# Mutating a nanobody against a Paracoccus HTH protein

The target is a helix-turn-helix (HTH) domain-containing protein from Paracoccus, and the binder is a 118-residue nanobody.

Target sequence: MPYEPNGPGWKRGATSADAAAKIAPRAETLRQMALDALRAAGEPMTADEIAARLRMDRLSIRPRISELKSAGRVVDSGQRGKTQAGKNAVRWRIAGAGGANHG

Starting nanobody: QVQLQESGGGLVQAGGSLRLSCAASGTDVSIDDMGWYRQAPGKERELVAGISRSGSTSYADSVKSRFTISRDNAKNTVYLQMNSLKPEDTAVYYCAADTDTGDYALYWGQGTQVTVSS

Computed backbone of the complex, before any changes:
Amino acid sequence: MPYEPNGPGWKRGATSADAAAKIAPRAETLRQMALDALRAAGEPMTADEIAARLRMDRLSIRPRISELKSAGRVVDSGQRGKTQAGKNAVRWRIAGAGGANHG
Amino acid sequence: QVQLQESGGGLVQAGGSLRLSCAASGTDVSIDDMGWYRQAPGKERELVAGISRSGSTSYADSVKSRFTISRDNAKNTVYLQMNSLKPEDTAVYYCAADTDTGDYALYWGQGTQVTVSS
Repeated sequence: MPYEPNGPGWKRGATSADAAAKIAPRAETLRQMALDALRAAGEPMTADEIAARLRMDRLSIRPRISELKSAGRVVDSGQRGKTQAGKNAVRWRIAGAGGANHG
Repeated sequence: QVQLQESGGGLVQAGGSLRLSCAASGTDVSIDDMGWYRQAPGKERELVAGISRSGSTSYADSVKSRFTISRDNAKNTVYLQMNSLKPEDTAVYYCAADTDTGDYALYWGQGTQVTVSS
């Protein structure tokens, strides 16, 4: 079910900067950032590679990748990469409409 | 293949403390990262704290300085010391672990309820 975010509510006022600094991105935002990172890379990536590219905690990103897989939004590319600990892991690709010019 | 068992949840007054524990068991248990996540009613599950095999930690901003994650690698057990609890900490807390398998999926515990009364 797609969620309809209105964007972060907000960042203004004397305490807004403090509040913004303390607000973690919502899971829906993190899922979209992960998809955007895959599109920008133009190649499959492990969850940890996505987290590194986003400069985010791998433990925040890994559940988002699992959720995207369950929703059919990403699939196993057949390629393998490494986790932060150096272990083999699936490289994910966006489940595409096919025939992409992405290279 | 891996089972996670949380304990230590309960009802506590605001300002109080709780200590959660999560033990991992199963055949060929090679645990790398462990962490605690929480899910409040009507919200999605969020990371609270994580810890690597080497002991590097990370925390959600909302719990930083109040919560401390630690682990005992010999027992494959992770702990969450929660101090200065607030009503907004009320949630089901889930332990998660990442194993050394070729398909890196997180394993989840069944969750333990933490309720902080005002």

The site is rich in positive charge. A helical stretch of the target presents R58, R62 and K69 alongside L59, P63 and S66, with D57 in the loop just before it. Nearby strands contribute T83, K87, N88, A89, V90 and W92. Numbering is sequential along each chain rather than following an antibody scheme.

All structures and outcomes here are computed, with nothing measured in a lab. Each mutant is built on and compared with the reference, the best design so far, which at first is the starting nanobody.

## 1. D98E+G102E

The modelled interface deteriorates. In the reference, the binder's CDR3 residue D98 forms a salt bridge with target R62, while G102 grazes the target's N88–V90 strand. Glutamate keeps the charge at 98 but lengthens its reach, and adds both bulk and charge at 102. The mutant cannot be placed reliably on the target, so either change could be responsible.

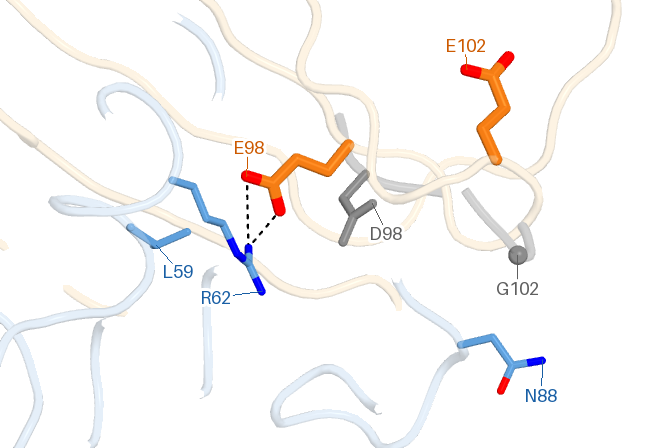
D98E+G102E near target L59, R62 and N88, with old side chains in gray, new ones in orange and target residues in blue. These views use one predicted model apiece and draw its polar contacts as dashes; the text follows the consensus of the predictions, so the two can differ.

## 2. T101S+D103M

This pair is predicted to bind more weakly. Both original CDR3 residues make only light contact, T101 with target N88 and D103 with target K69 and V90. Losing a negative charge near K69 may matter, but there is no dependable structure of the mutant complex to confirm it.

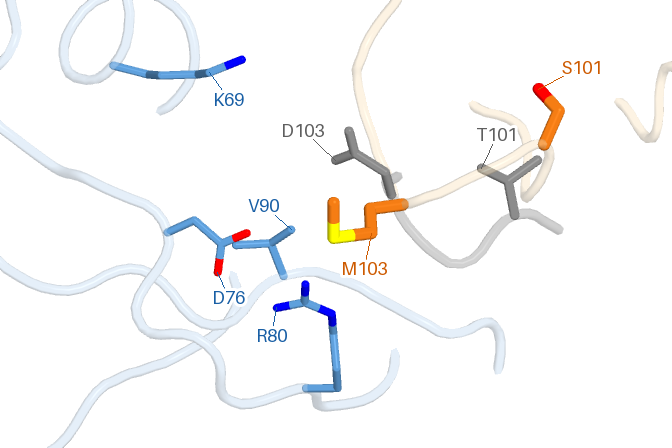
T101S+D103M with target K69, D76, R80 and V90.

## 3. S58G+D103N

Computed binding goes down. Glycine removes the CDR2 hydroxyl at binder position 58, which had hydrogen-bonded to target D57, and asparagine neutralizes binder position 103 near target K69. Both are plausible costs, though the new contacts are uncertain.

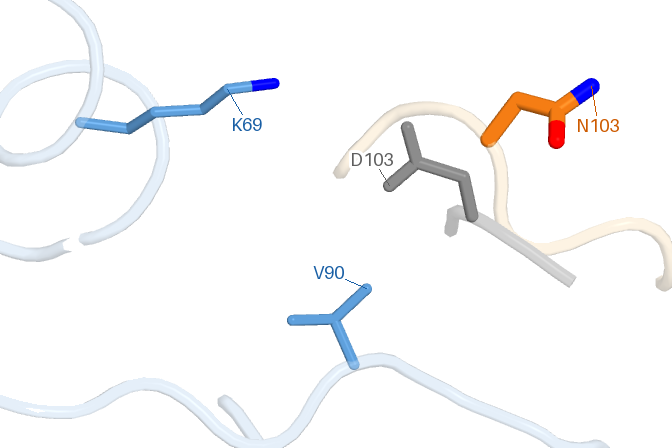
D103N laid onto the reference pose, beside target K69 and V90.

## 4. S52N+L106V

The prediction is for weaker binding. The binder's S52, in CDR2, only brushes target R58, whereas L106, in CDR3, rests against target R62 and P63. A larger side chain at 52 or a shorter one at 106 could disturb the fit, but no clear binding arrangement emerges to say which.

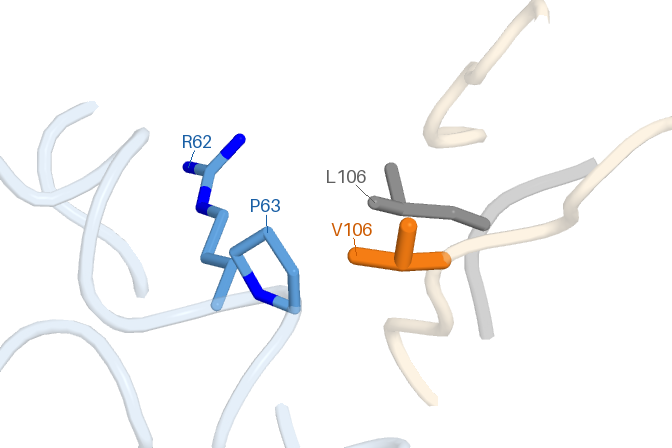
L106V next to target R62 and P63.

## 5. D33T+D100I

With these mutations, the modelled interface deteriorates. The binder's D33, in CDR1, forms salt bridges with target R58 and R62 and touches L59, while its D100 lies against target K87. The mutant's position is unresolved, but stripping two acids from such a basic surface probably costs electrostatic attraction.

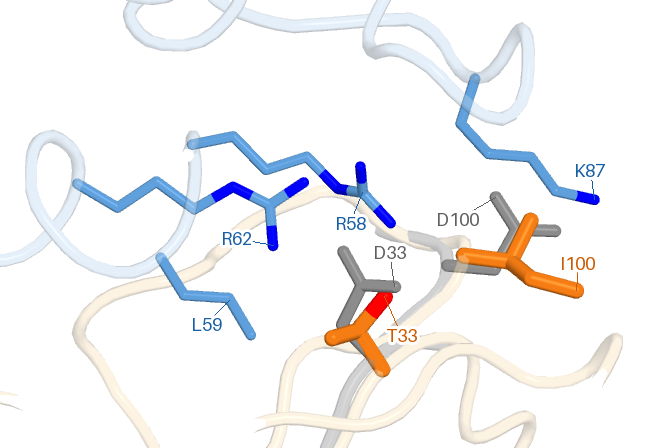
D33T+D100I overlaid on the reference pose, with target R58, L59, R62 and K87.

## 6. G102R+L106I

Computed binding stays about the same, and the reference is kept. Where the binder's glycine skimmed three strand residues, arginine skims only target V90. Isoleucine at 106 retains the packing against target R62 but loses P63. Both changes appear tolerated, although their effects could also offset each other.

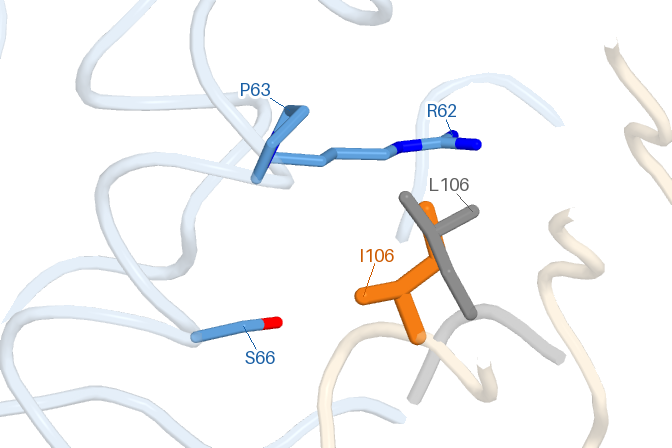
L106I with target R62, P63 and S66.

## 7. D33S+S52G

This mutant is expected to bind more weakly. Serine cannot replace the salt bridges from binder D33 to target R58 and R62, and glycine removes a side chain near R58. No trustworthy complex is predicted. The lost charge is the likelier cause, as S52 made so little contact, but the pair does not isolate it.

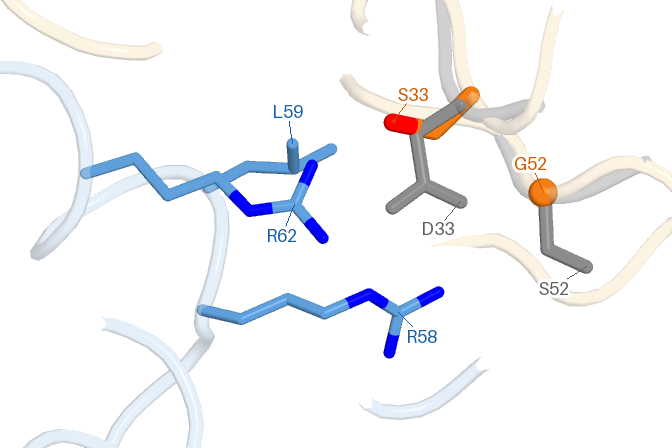
D33S+S52G placed on the reference pose, near target R58, L59 and R62.

## 8. G102V+L106T

The modelled interface improves greatly, and this becomes the reference. Binder V102 now packs against target N88, A89 and V90 and makes a backbone-to-backbone hydrogen bond with V90. Valine favors extended backbones, which may help CDR3 pair with this strand. Binder T106 gives up target R62, keeps P63 and gains a backbone hydrogen bond to S66.

The nanobody also shifts. Its D32 gains a salt bridge with target R62, and its D103 settles against target W92. In the framework, E44 trades target A27 and R31 for R26, and Y37 loses its packing on target P63. The gain belongs to both mutations together, along with this rearrangement.

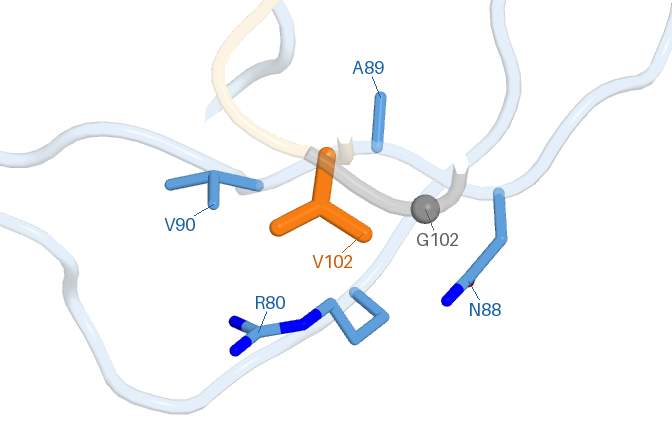
G102V beside target R80, N88, A89 and V90.

## 9. S58P+D103E

Computed binding drops sharply. By now binder D103 has a salt bridge to target K69 as well as its contact with W92, and the longer glutamate may not fit both. Binder S58 only lightly touches target D57, but proline could distort the CDR2 backbone. With no reliable placement for the mutant, both remain guesses.

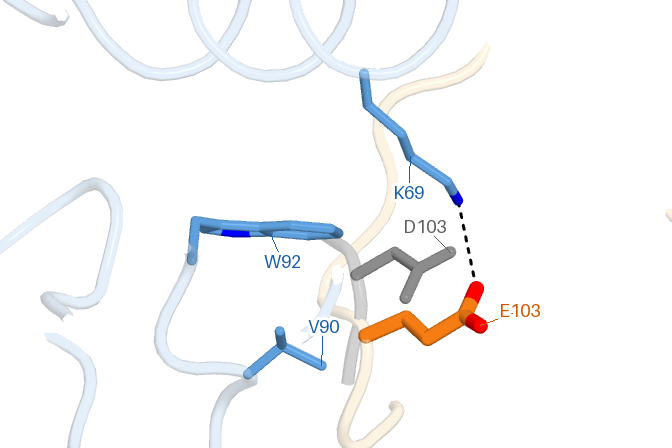
D103E with target K69, V90 and W92.

## 10. D33K+V102I

The pair is predicted to bind far more weakly. Lysine puts a positive charge where binder D33 paired with target R58 and R62, so repulsion is the natural suspect. Isoleucine is a milder change, yet could crowd the target strand that V102 fits against. The resulting complex is too uncertain to separate the two.

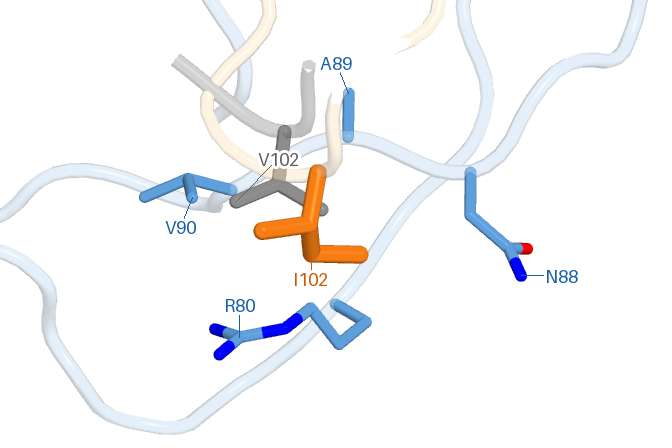
V102I near target R80, N88, A89 and V90.

## 11. A105Q+T106S

Predicted binding is essentially unchanged, so neither mutation is carried forward. In CDR3, Q105 hydrogen-bonds to target S66 and K69, where alanine scarcely reached S66. Binder S106 preserves threonine's contacts with target P63 and S66. Extra hydrogen bonds need not help, perhaps because they cost a flexible side chain its freedom and its bonds to water.

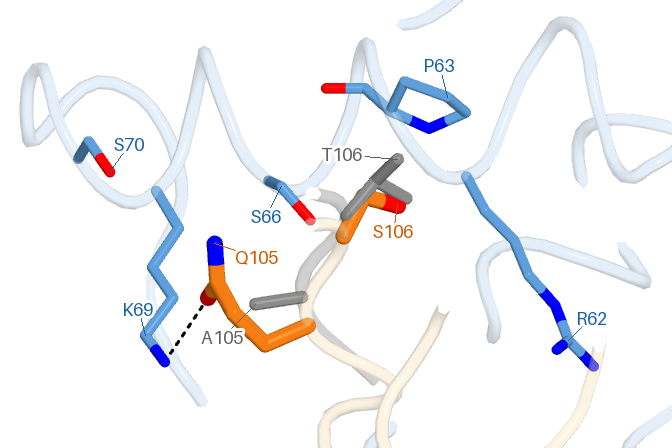
A105Q+T106S with target R62, P63, S66, K69 and S70.

## 12. D28T+S58N

Computed binding goes up, making this the new reference. Binder N58 hydrogen-bonds to target D57, which the shorter serine was only brushing. Elsewhere, binder Y104 gains a hydrogen bond to the backbone of target N88. Position 28, in CDR1, has no steady contact before or after, so N58 offers the more direct explanation, though D28T may contribute.

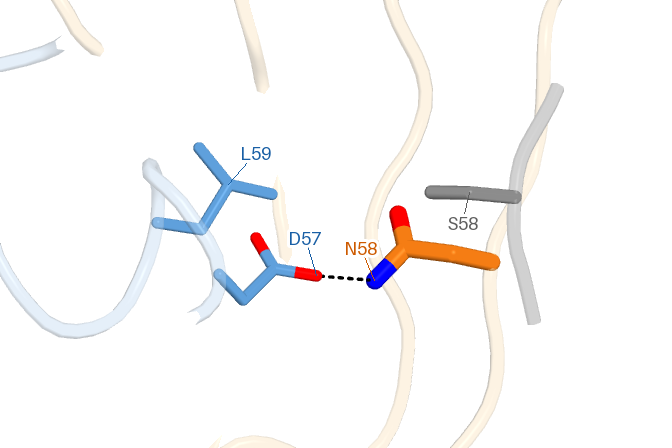
S58N beside target D57 and L59.

## 13. V102D+Y104E

Here the modelled interface deteriorates severely. In the reference, binder V102 lies along the target strand, while Y104 packs against target R62, T83 and A89 and bonds to the N88 backbone. The mutant finds no convincing position. Two acids probably cannot replace this nonpolar and aromatic packing, even on a basic target.

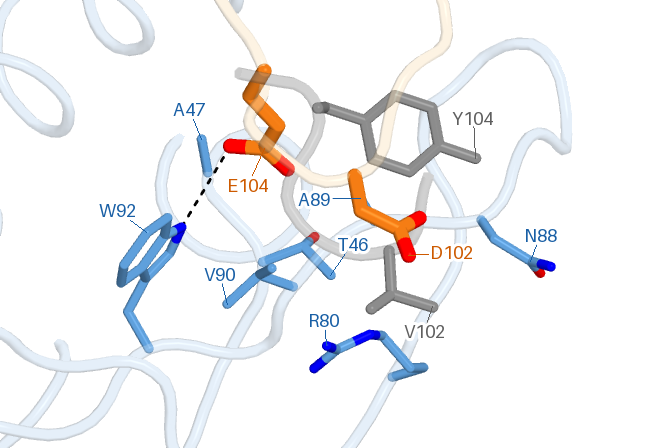
V102D+Y104E among target residues including R80, N88, A89, V90 and W92.

## 14. R53W+Y104L

Much weaker binding is predicted. Tryptophan removes the positive charge of CDR2's R53 near target K87, but introduces a bulky ring. Leucine lacks the flat ring and hydroxyl with which binder Y104 engages the target. Losing tyrosine is a plausible cause, although the mutant's contacts cannot be established and tryptophan may share the blame.

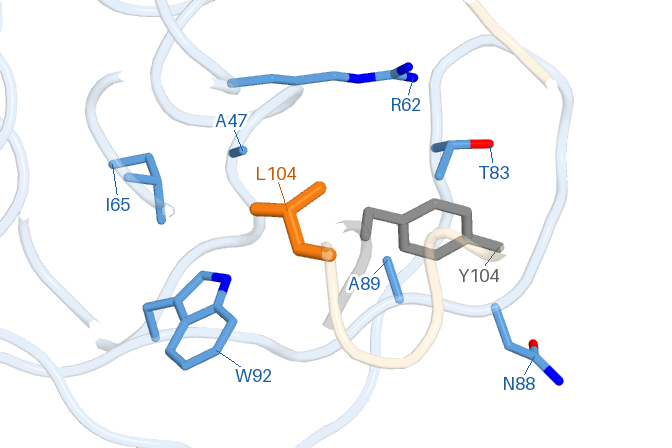
Y104L among target residues including R62, T83, N88 and A89.

## 15. S30R+R53Q

This mutant is predicted to bind more tightly and takes over as the reference. Binder R53 held a like charge close to target K87, whereas neutral Q53 hydrogen-bonds to that lysine. Turning repulsion into attraction probably explains the gain. Position 30, in CDR1, makes no lasting contact as either residue, but an indirect effect is possible.

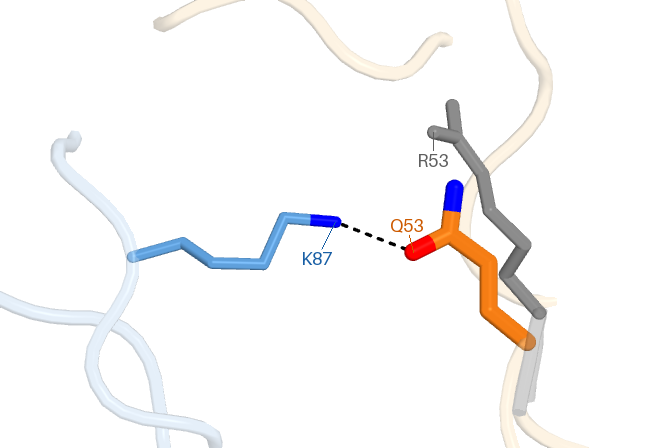
R53Q next to target K87.

## 16. V102D+Y104E

On the updated reference, this pair again sends computed binding far down. The mutations replace the same strand-facing binder residues, with Y104 now also touching target K87, and the complex is again poorly defined. The changes at 30 and 53 evidently do not compensate.

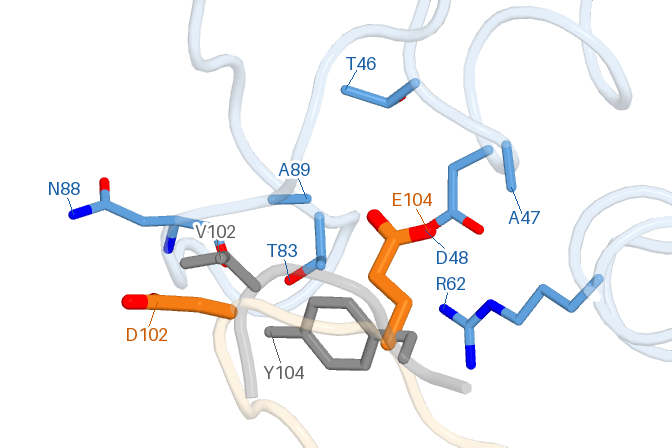
V102D+Y104E among target residues including R62, T83, N88 and A89.

## The final design

The best design is mutant 15, which carries D28T+S30R+R53Q+S58N+G102V+L106T. Its interface is modelled with confidence, and it is predicted to bind far more tightly than the starting nanobody.

Final sequence: QVQLQESGGGLVQAGGSLRLSCAASGTTVRIDDMGWYRQAPGKERELVAGISQSGSTNYADSVKSRFTISRDNAKNTVYLQMNSLKPEDTAVYYCAADTDTVDYATYWGQGTQVTVSS

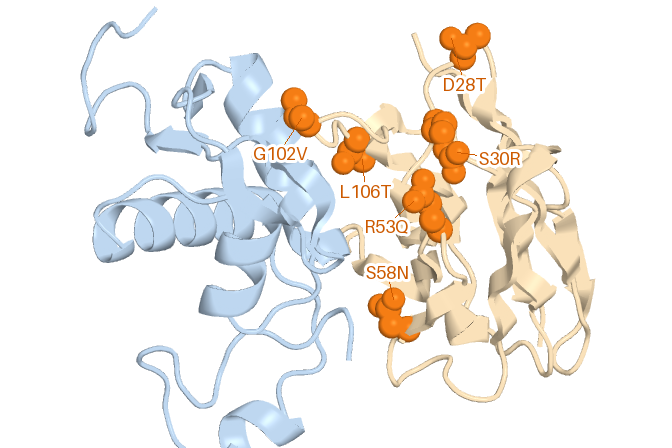
The final complex, with the target in pale blue, the binder in pale orange and side chains that differ from the start as orange spheres.

## What this target wants

Because mutations came in pairs, preferences at single positions are inferences. The predictions favor acids facing the target's basic residues: binder D33 at R58 and R62, D32 at R62 and K87, D98 at R62, D100 at K87 and D103 at K69. Every mutant that replaced D33, D98, D100 or D103 fared worse, even with glutamate.

Along the target's N88–V90 strand, they favor packing and hydrogen bonds to the backbone, supplied by binder V102 and Y104. Alongside that valine, a small threonine or serine at binder position 106 suits target P63 and S66. Neutral amides suit CDR2, with Q53 meeting target K87 and N58 meeting target D57. Framework residues Y37, E44, L47, D61 and W108 also contact the target but were never varied.

The predictions argue against positive charge at binder positions 33 and 53, glycine or proline at 58, and acids in place of V102 and Y104. Negative charge appears to help where it meets a specific partner, but not at the expense of packing against the strand.